# Recognizing a helical surface on a Dps family protein

The surface covered by this binder is largely helical, with two tryptophans, a methionine and an alanine forming a nonpolar patch among charged side chains. It belongs to a ferritin Dps family protein from Bacteroidota.

Target sequence: MNSQQDLNTKMNCLLATYQVHYQNLRAIHWNIKGNNFFELHLKYEELYTRTQVIIDDLAERILTLGITPLHRFEDYLKNSALKENATIHDGKEGMTYILSAQETILKLEREILTESADLGDEGTNGMMSDLVREKEKTNWMFAAWLGK

Starting minibinder, 69 residues: GSLSAEEKEAKMEEMLAELRRLKGEGDPDYFEPFKAWFEKFMKENGLDDQFTKEDRAKFAMQAWDIDRQ

The predicted pose of the binder on its target:
Amino acid sequence: MNSQQDLNTKMNCLLATYQVHYQNLRAIHWNIKGNNFFELHLKYEELYTRTQVIIDDLAERILTLGITPLHRFEDYLKNSALKENATIHDGKEGMTYILSAQETILKLEREILTESADLGDEGTNGMMSDLVREKEKTNWMFAAWLGK
Amino acid sequence: GSLSAEEKEAKMEEMLAELRRLKGEGDPDYFEPFKAWFEKFMKENGLDDQFTKEDRAKFAMQAWDIDRQ
């Protein structure tokens, strides 16, 4: 598989991964109970709203590269680096998922960052750089919230 | 000695004020200088062992609110 085909495949894997993450975030937003409910309910909504914007940006970038973005739920589940969550009601458990999920997403984003640079694809590289910076920042905050 | 609740709140406000200041300078990479400042601030003020997990969670939420703005 050549470098361009590998990048194309990873871009759709990243899209699929964000789609599963988006639904997982909505699920924890719906099901959050107990301590910190009002604050975390709002924060989880902020995260999935941001994720929705990222998903659209990714799909448009995939189209710009001449690739068809995955659109079927079946294909999202097959190609995602994340799995669907079981039901989560606890705020610490939800934030633990988020920290772990963001590390999984960061791994894909860093791979695409390197490969896009090697291909001279500055548009994809710049998008990945922004996404990586954003997640490294929020991961510091999420880890702090968890007492890590 | 442990810090009082009031003293912890004051130190948290200092840290949040610095985060706001660095973000307000407009550099999208403002958070790396903040982290460096934060580590130095914590060490120089003897704060590394003064905040509980609950204190850190409160700070993290407030920092997240600032960053989101």

All structures and outcomes described here are predictions from a structural model, and none has been verified by measurement.

At the start, binder helix 2 lays F31, F34, K35 and F38 against target W140. Helix 3 brings A57, A60 and M61 to target W145, and W64 to a region that includes target M141 and F142. Binder D29, D65, D67 and R68 form salt bridges with target R133, K43, K137 and E46, respectively. Each mutant is compared with the parent sequence, meaning the best design so far.

## E6→A + F38→H + F41→Y + R56→M

E6→A + F38→H + F41→Y + R56→M is predicted to leave binding essentially unchanged. Binder positions 6, in helix 1, and 41, in helix 2, have no lasting contact with the target before or after. H38 rests against target W140 as phenylalanine does, suggesting that a more polar ring can serve here. In helix 3, M56 only grazes the target, much like the arginine it replaces. The edits are not kept.

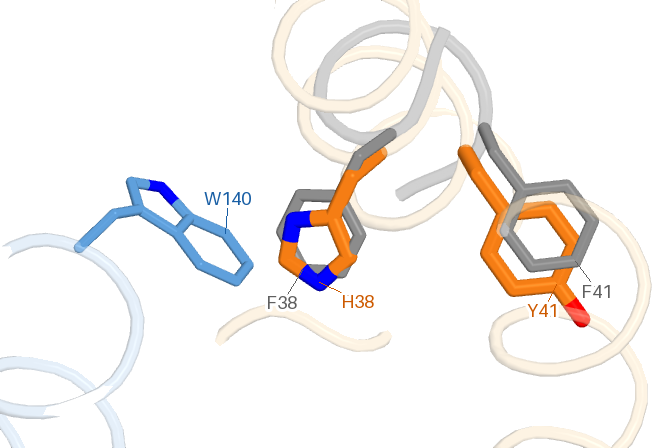
Binder edits F38→H + F41→Y are shown with target W140, with old side chains in gray, new ones in orange and target residues in blue. Here and below, any dashes link polar atoms that lie close in one sampled model; the description keeps to bonds found in a majority of the models.

## F38→H + K53→E + R56→S + A63→M

Set against the parent sequence, the F38→H + K53→E + R56→S + A63→M mutant has better predicted binding. In helix 3, A63 scarcely reaches target M141, whereas the longer, flexible methionine lies against both M141 and W140. Binder E53 forms a new salt bridge with target K92, S56 skims the surface near target A144, and H38 stays on target W140. Fuller coverage of the nonpolar patch is a plausible cause, although no edit is isolated. All four enter the parent sequence.

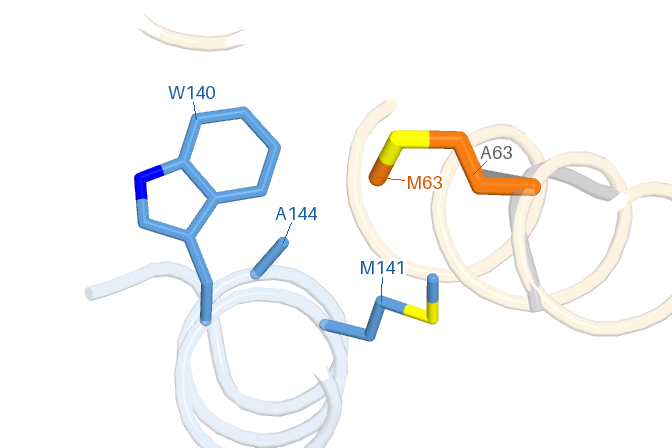
Binder edit A63→M is shown with target W140, M141 and A144.

## F31→V + S56→W + D67→E + R68→H

The prediction for F31→V + S56→W + D67→E + R68→H reads: strongly affinity-reducing. The mutant cannot be placed reliably on the target, so its contacts are unknown. In the parent sequence, F31 covers target K137, W140 and M141, while D67 and R68 pair with opposite charges. Removing the ring, altering those pairs or adding bulk at position 56 could each contribute. The parent sequence stands.

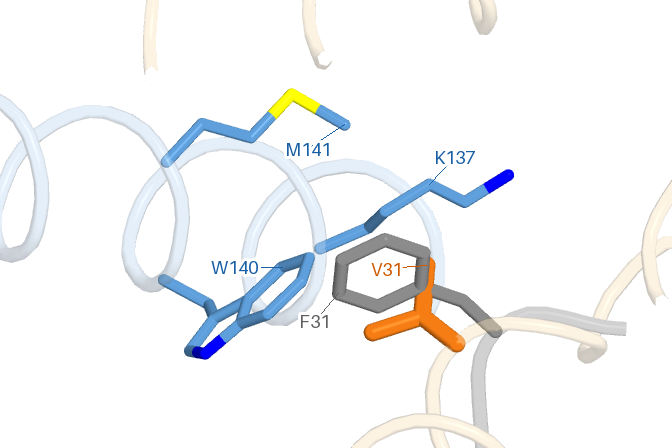
Binder edit F31→V is shown with target K137, W140 and M141.

## K35→L + A57→V + A60→I + D65→E

K35→L + A57→V + A60→I + D65→E is modelled as a probable wash. Binder L35 and V57 keep their respective contacts with target W140 and W145, and I60 extends its reach to target M141. However, E65 lacks the aspartate's salt bridge to target K43, and among other shifts binder F34 leaves target W140. Gains and losses may cancel, and none of the edits is retained.

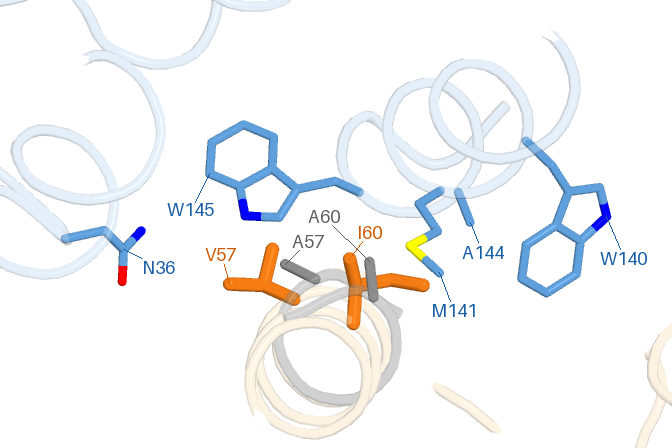
Binder edits A60→I + A57→V appear with target N36, W140, M141, A144 and W145.

## A10→K + E53→A + S56→F + R68→N

For A10→K + E53→A + S56→F + R68→N, the computed binding outlook is likely negative. Binder A53 gives up the salt bridge to target K92, and N68 offers target E46 only a hydrogen bond in place of arginine's packing and charge pairing. The ring of F56 merely brushes target A144, while position 10 stays out of the interface. Poorer charge complementarity may be responsible, and the edits are set aside.

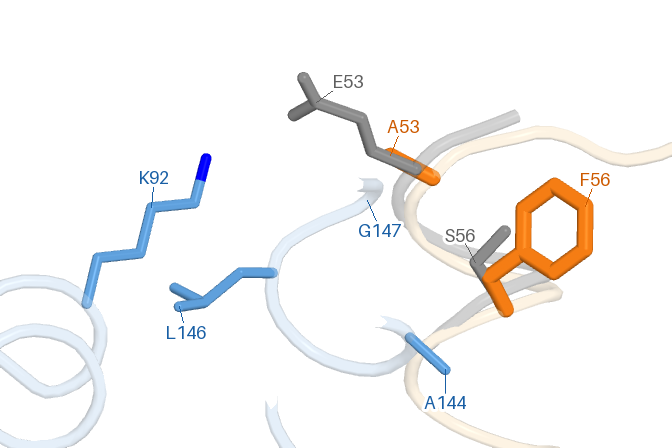
Binder edits S56→F + E53→A appear with target K92, A144, L146 and G147.

## D67→L

In short, predicted binding with D67→L is far worse. This helix 3 aspartate lies against target K137 and M141 and pairs with the lysine's charge. Leucine still touches the lysine but cannot form a salt bridge, and both it and binder F31 lose contact with target M141. The site appears to need a carboxylate even though it borders nonpolar surface, so D67 stays.

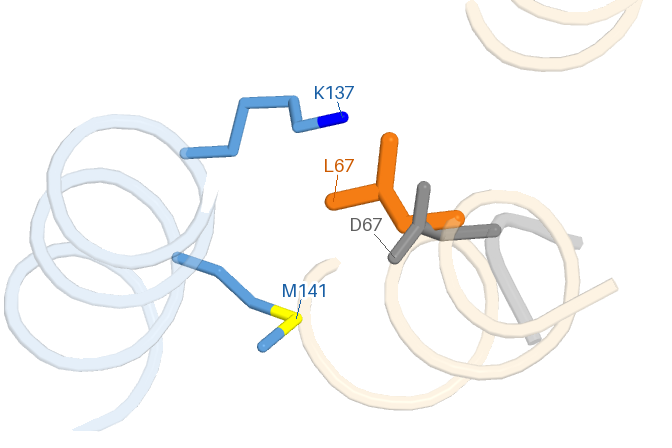
Binder edit D67→L is shown with target K137 and M141.

## P33→K

P33→K is predicted to strengthen binding to the target. Neither residue at this helix 2 position makes a lasting target contact, and the only change elsewhere is that binder D29 no longer nestles against target R133. The contacts do not explain the gain, though lysine generally suits a helix better than proline. K33 joins the parent sequence.

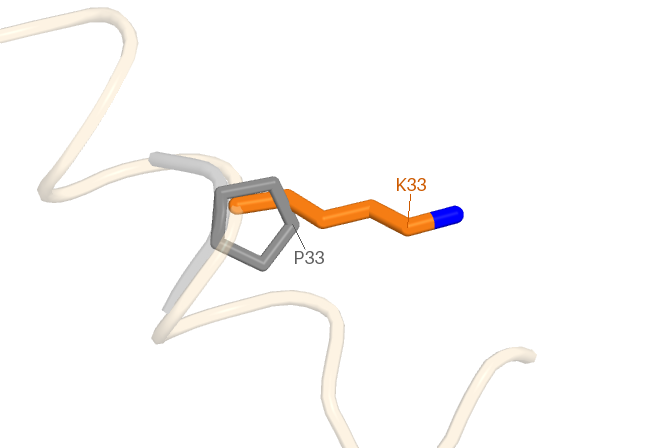
Binder edit P33→K is shown with no target residue near enough to draw.

## M61→R

Compared with the parent sequence, the M61→R mutant is expected to bind far better. Methionine at this helix 3 position leans on target K43 and W145. Arginine instead lies along target E39 and forms a salt bridge with it, which suggests that a long, positive side chain better matches this part of the surface.

The effect spreads further. Binder S56 gains a hydrogen bond to the backbone of target A144, F59 returns to target W140, and W64 trades target E46 and L47 for M95. Binder D65 loses its salt bridge to target K43. The benefit may reflect this resettling as well as the new charge pair, and R61 is carried forward.

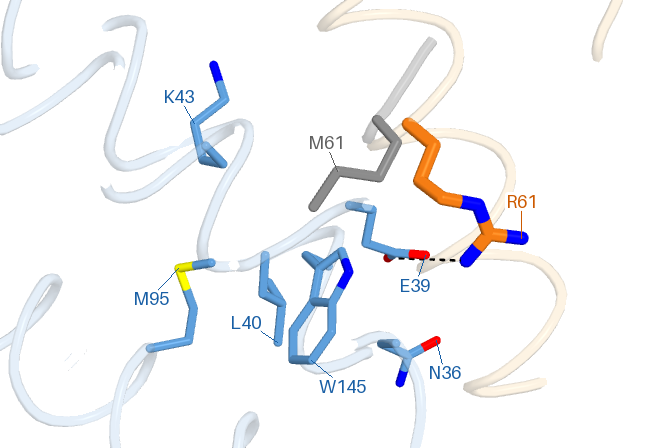
Binder edit M61→R appears with target N36, E39, L40, K43, M95 and W145.

## E32→R + K35→L + S56→V + A60→F

E32→R + K35→L + S56→V + A60→F is computed to be strongly affinity-reducing. No dependable bound arrangement emerges, even though R32 removes a negative charge near target E136. Valine lacks the hydroxyl of binder S56, and phenylalanine may be too large where A60 meets target A144 and W145. Either could matter, but the edits cannot be separated. None is kept.

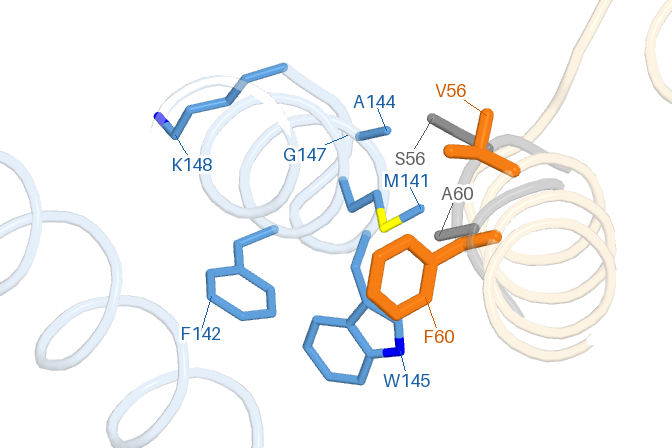
Binder edits A60→F + S56→V appear with target M141, F142, A144, W145, G147 and K148.

## D29→P + F34→Y + H38→Y + S56→P

D29→P + F34→Y + H38→Y + S56→P is modelled as a probable impairment, and a large one. Where this mutant would sit is uncertain. The prolines remove side chains that bond to target R133 and the backbone of target A144, and P56 may also distort helix 3. The tyrosines enlarge two rings that adjoin target W140. The parent sequence is unchanged.

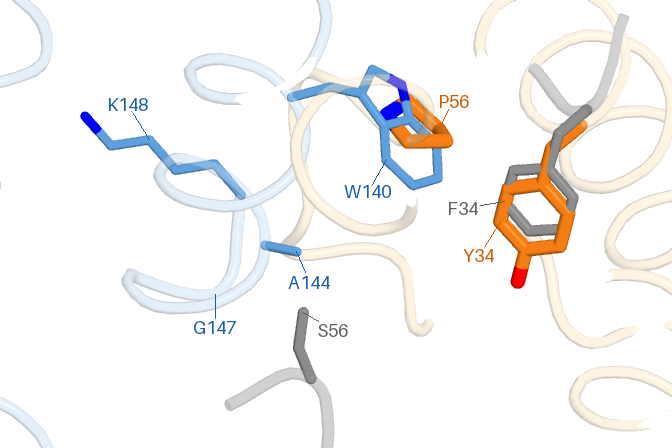
Binder edits S56→P + F34→Y, laid onto the pose of the parent sequence, appear with target W140, A144, G147 and K148.

## F31→W + F34→M + E53→A + R68→E

The predicted binding outlook for F31→W + F34→M + E53→A + R68→E is sharply negative. Binder W31 and M34 still meet target W140, but position 31 exchanges target M141 for E136. Binder A53 cannot pair with target K92, and E68 gains a salt bridge to target K43 at the price of a like charge beside target E46. The hydrogen bonds from binder Y30 and S56 also vanish, as does the contact of H38 with target W140. The damage seems to involve both helices, and the edits are dropped.

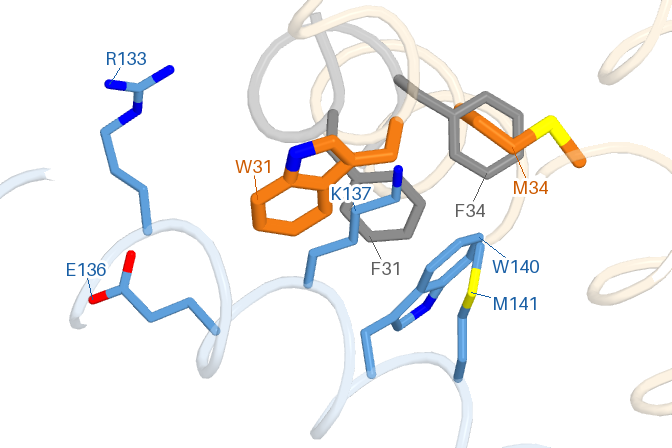
Binder edits F31→W + F34→M appear with target R133, E136, K137, W140 and M141.

## Y30→G

Put briefly, Y30→G makes expected binding much worse. In the parent sequence, this helix 2 tyrosine forms a hydrogen bond with target K137. With glycine, the model finds no convincing placement for the binder. Glycine both removes the side chain and loosens the backbone, so the cost may go beyond the hydrogen bond. Y30 is retained.

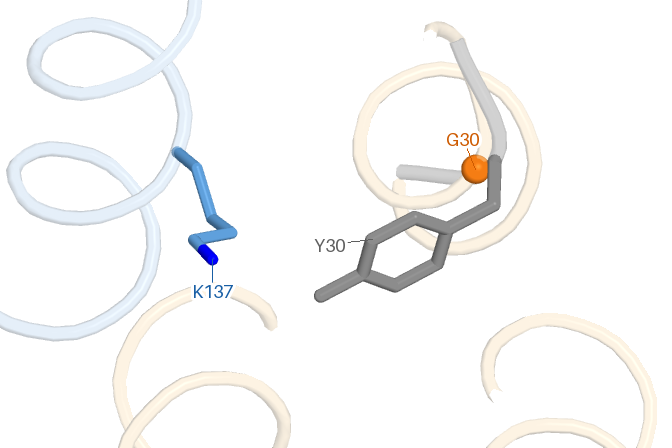
Binder edit Y30→G, laid onto the pose of the parent sequence, is shown with target K137.

## E53→A

E53→A alone is predicted to leave binding about the same. The helix 3 glutamate pairs with target K92 and rests on target G147, whereas alanine keeps only a glancing contact with the glycine. This salt bridge therefore seems dispensable, which points toward the accompanying edits as the source of the losses in earlier mutants containing E53→A. The parent sequence keeps E53.

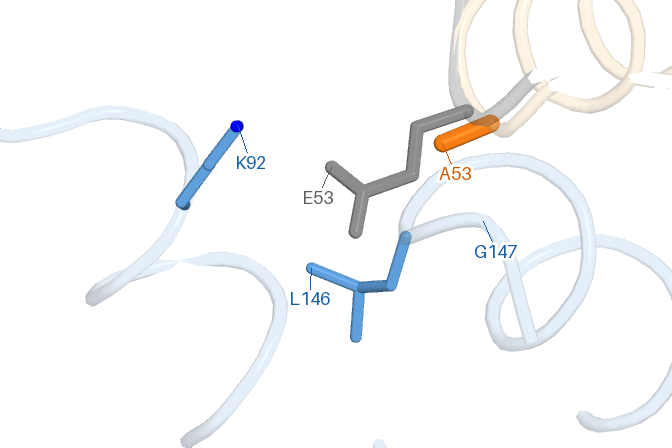
Binder edit E53→A is shown with target K92, L146 and G147.

## R61→P

Weighed against the parent sequence, the R61→P mutant has far worse modelled binding. Proline touches target W145 but forfeits the salt bridge to target E39. Nearby, binder S56 loses its hydrogen bond and A57 parts from target W145. Proline has no amide hydrogen to support a helix, so distortion of helix 3 may compound the loss of charge. R61 remains.

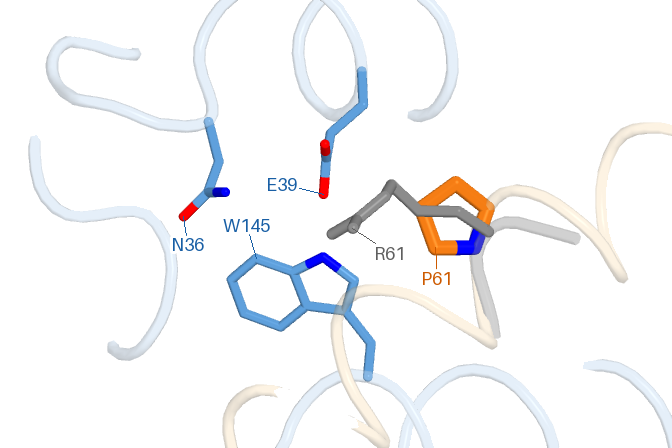
Binder edit R61→P is shown with target N36, E39 and W145.

## P28→V

P28→V probably makes little difference to binding, according to the model. In the loop before helix 2, proline only skims target R133, while valine lies against it and adds a backbone hydrogen bond. Neighboring binder D29 loses its salt bridge to the same arginine, so one interaction apparently substitutes for another. The edit is not adopted.

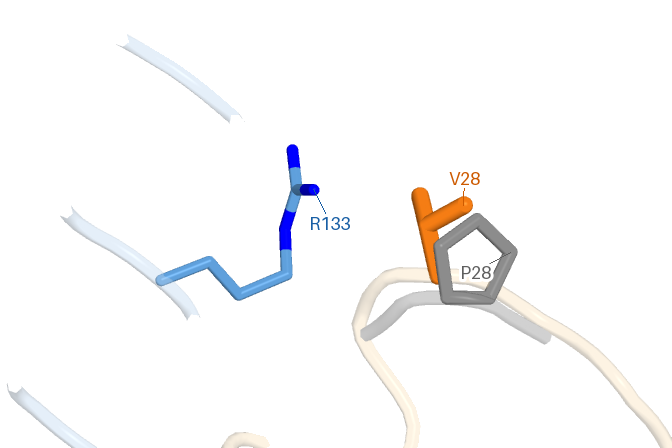
Binder edit P28→V is shown with target R133.

## E32→Y + K35→I + A57→D + R68→Y

The prediction marks E32→Y + K35→I + A57→D + R68→Y as severely affinity-reducing. With no trustworthy complex to inspect, only the former contacts offer clues. Binder D57 would put a charge where alanine meets target W145, and Y68 cannot form a salt bridge with target E46. The helix 2 edits, beside target E136 and W140, may contribute too. The parent sequence is retained.

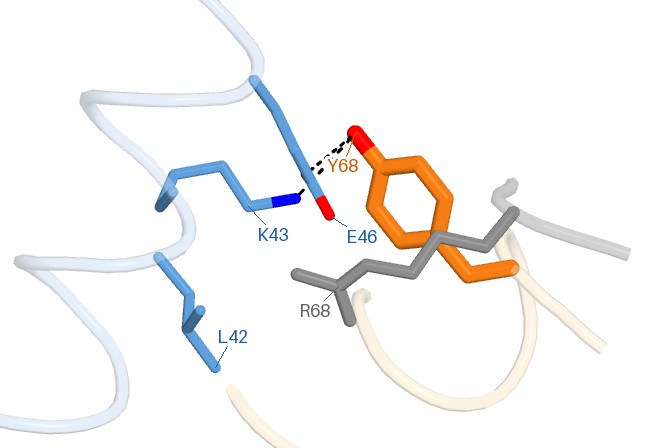
Binder edit R68→Y is shown with target L42, K43 and E46.

## The resulting design and what the surface favors

The best design carries P33→K + F38→H + K53→E + R56→S + M61→R + A63→M. It is predicted to bind far better than the starting design, through a confidently modelled interface.

Final sequence: GSLSAEEKEAKMEEMLAELRRLKGEGDPDYFEKFKAWHEKFMKENGLDDQFTEEDSAKFARQMWDIDRQ

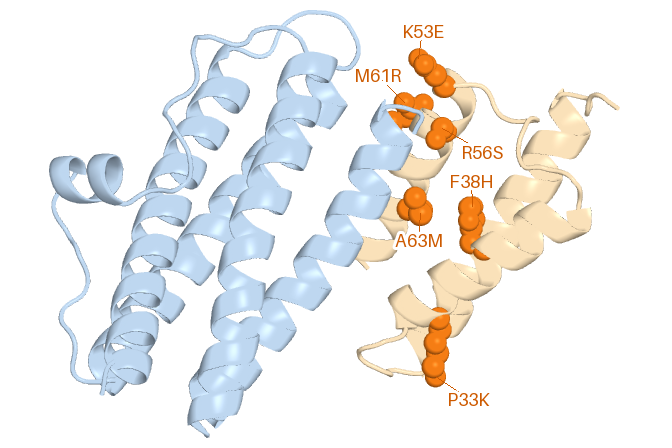
The whole final complex is shown with the target in pale blue, the binder in pale orange and side chains that differ from the start as orange spheres.

The predictions favor a binder that covers the nonpolar patch with two helices. Helix 2 gathers rings at positions 31, 34 and 38 around target W140. Helix 3 supplies methionine at 63 and tryptophan at 64 near target M141, with small nonpolar residues at 57 and 60 against target W145. Valine and isoleucine are tolerated at those last two sites, though all these preferences rest on contacts and combined edits.

Single edits give firmer support to the polar residues: arginine at binder position 61 for target E39, and aspartate at 67 and tyrosine at 30 for target K137. Lysine is also favored over proline at 33. Arginine at 68 for target E46 and serine at 56 for the backbone of target A144 look useful but are never tested alone, while the salt bridge from binder position 53 appears optional.

The predictions argue against proline at binder position 61, glycine at 30 and a nonpolar replacement such as leucine at 67. More tentatively, they disfavor bulky rings at 56 or 60, a negative charge at 57, and replacing F31 or R68.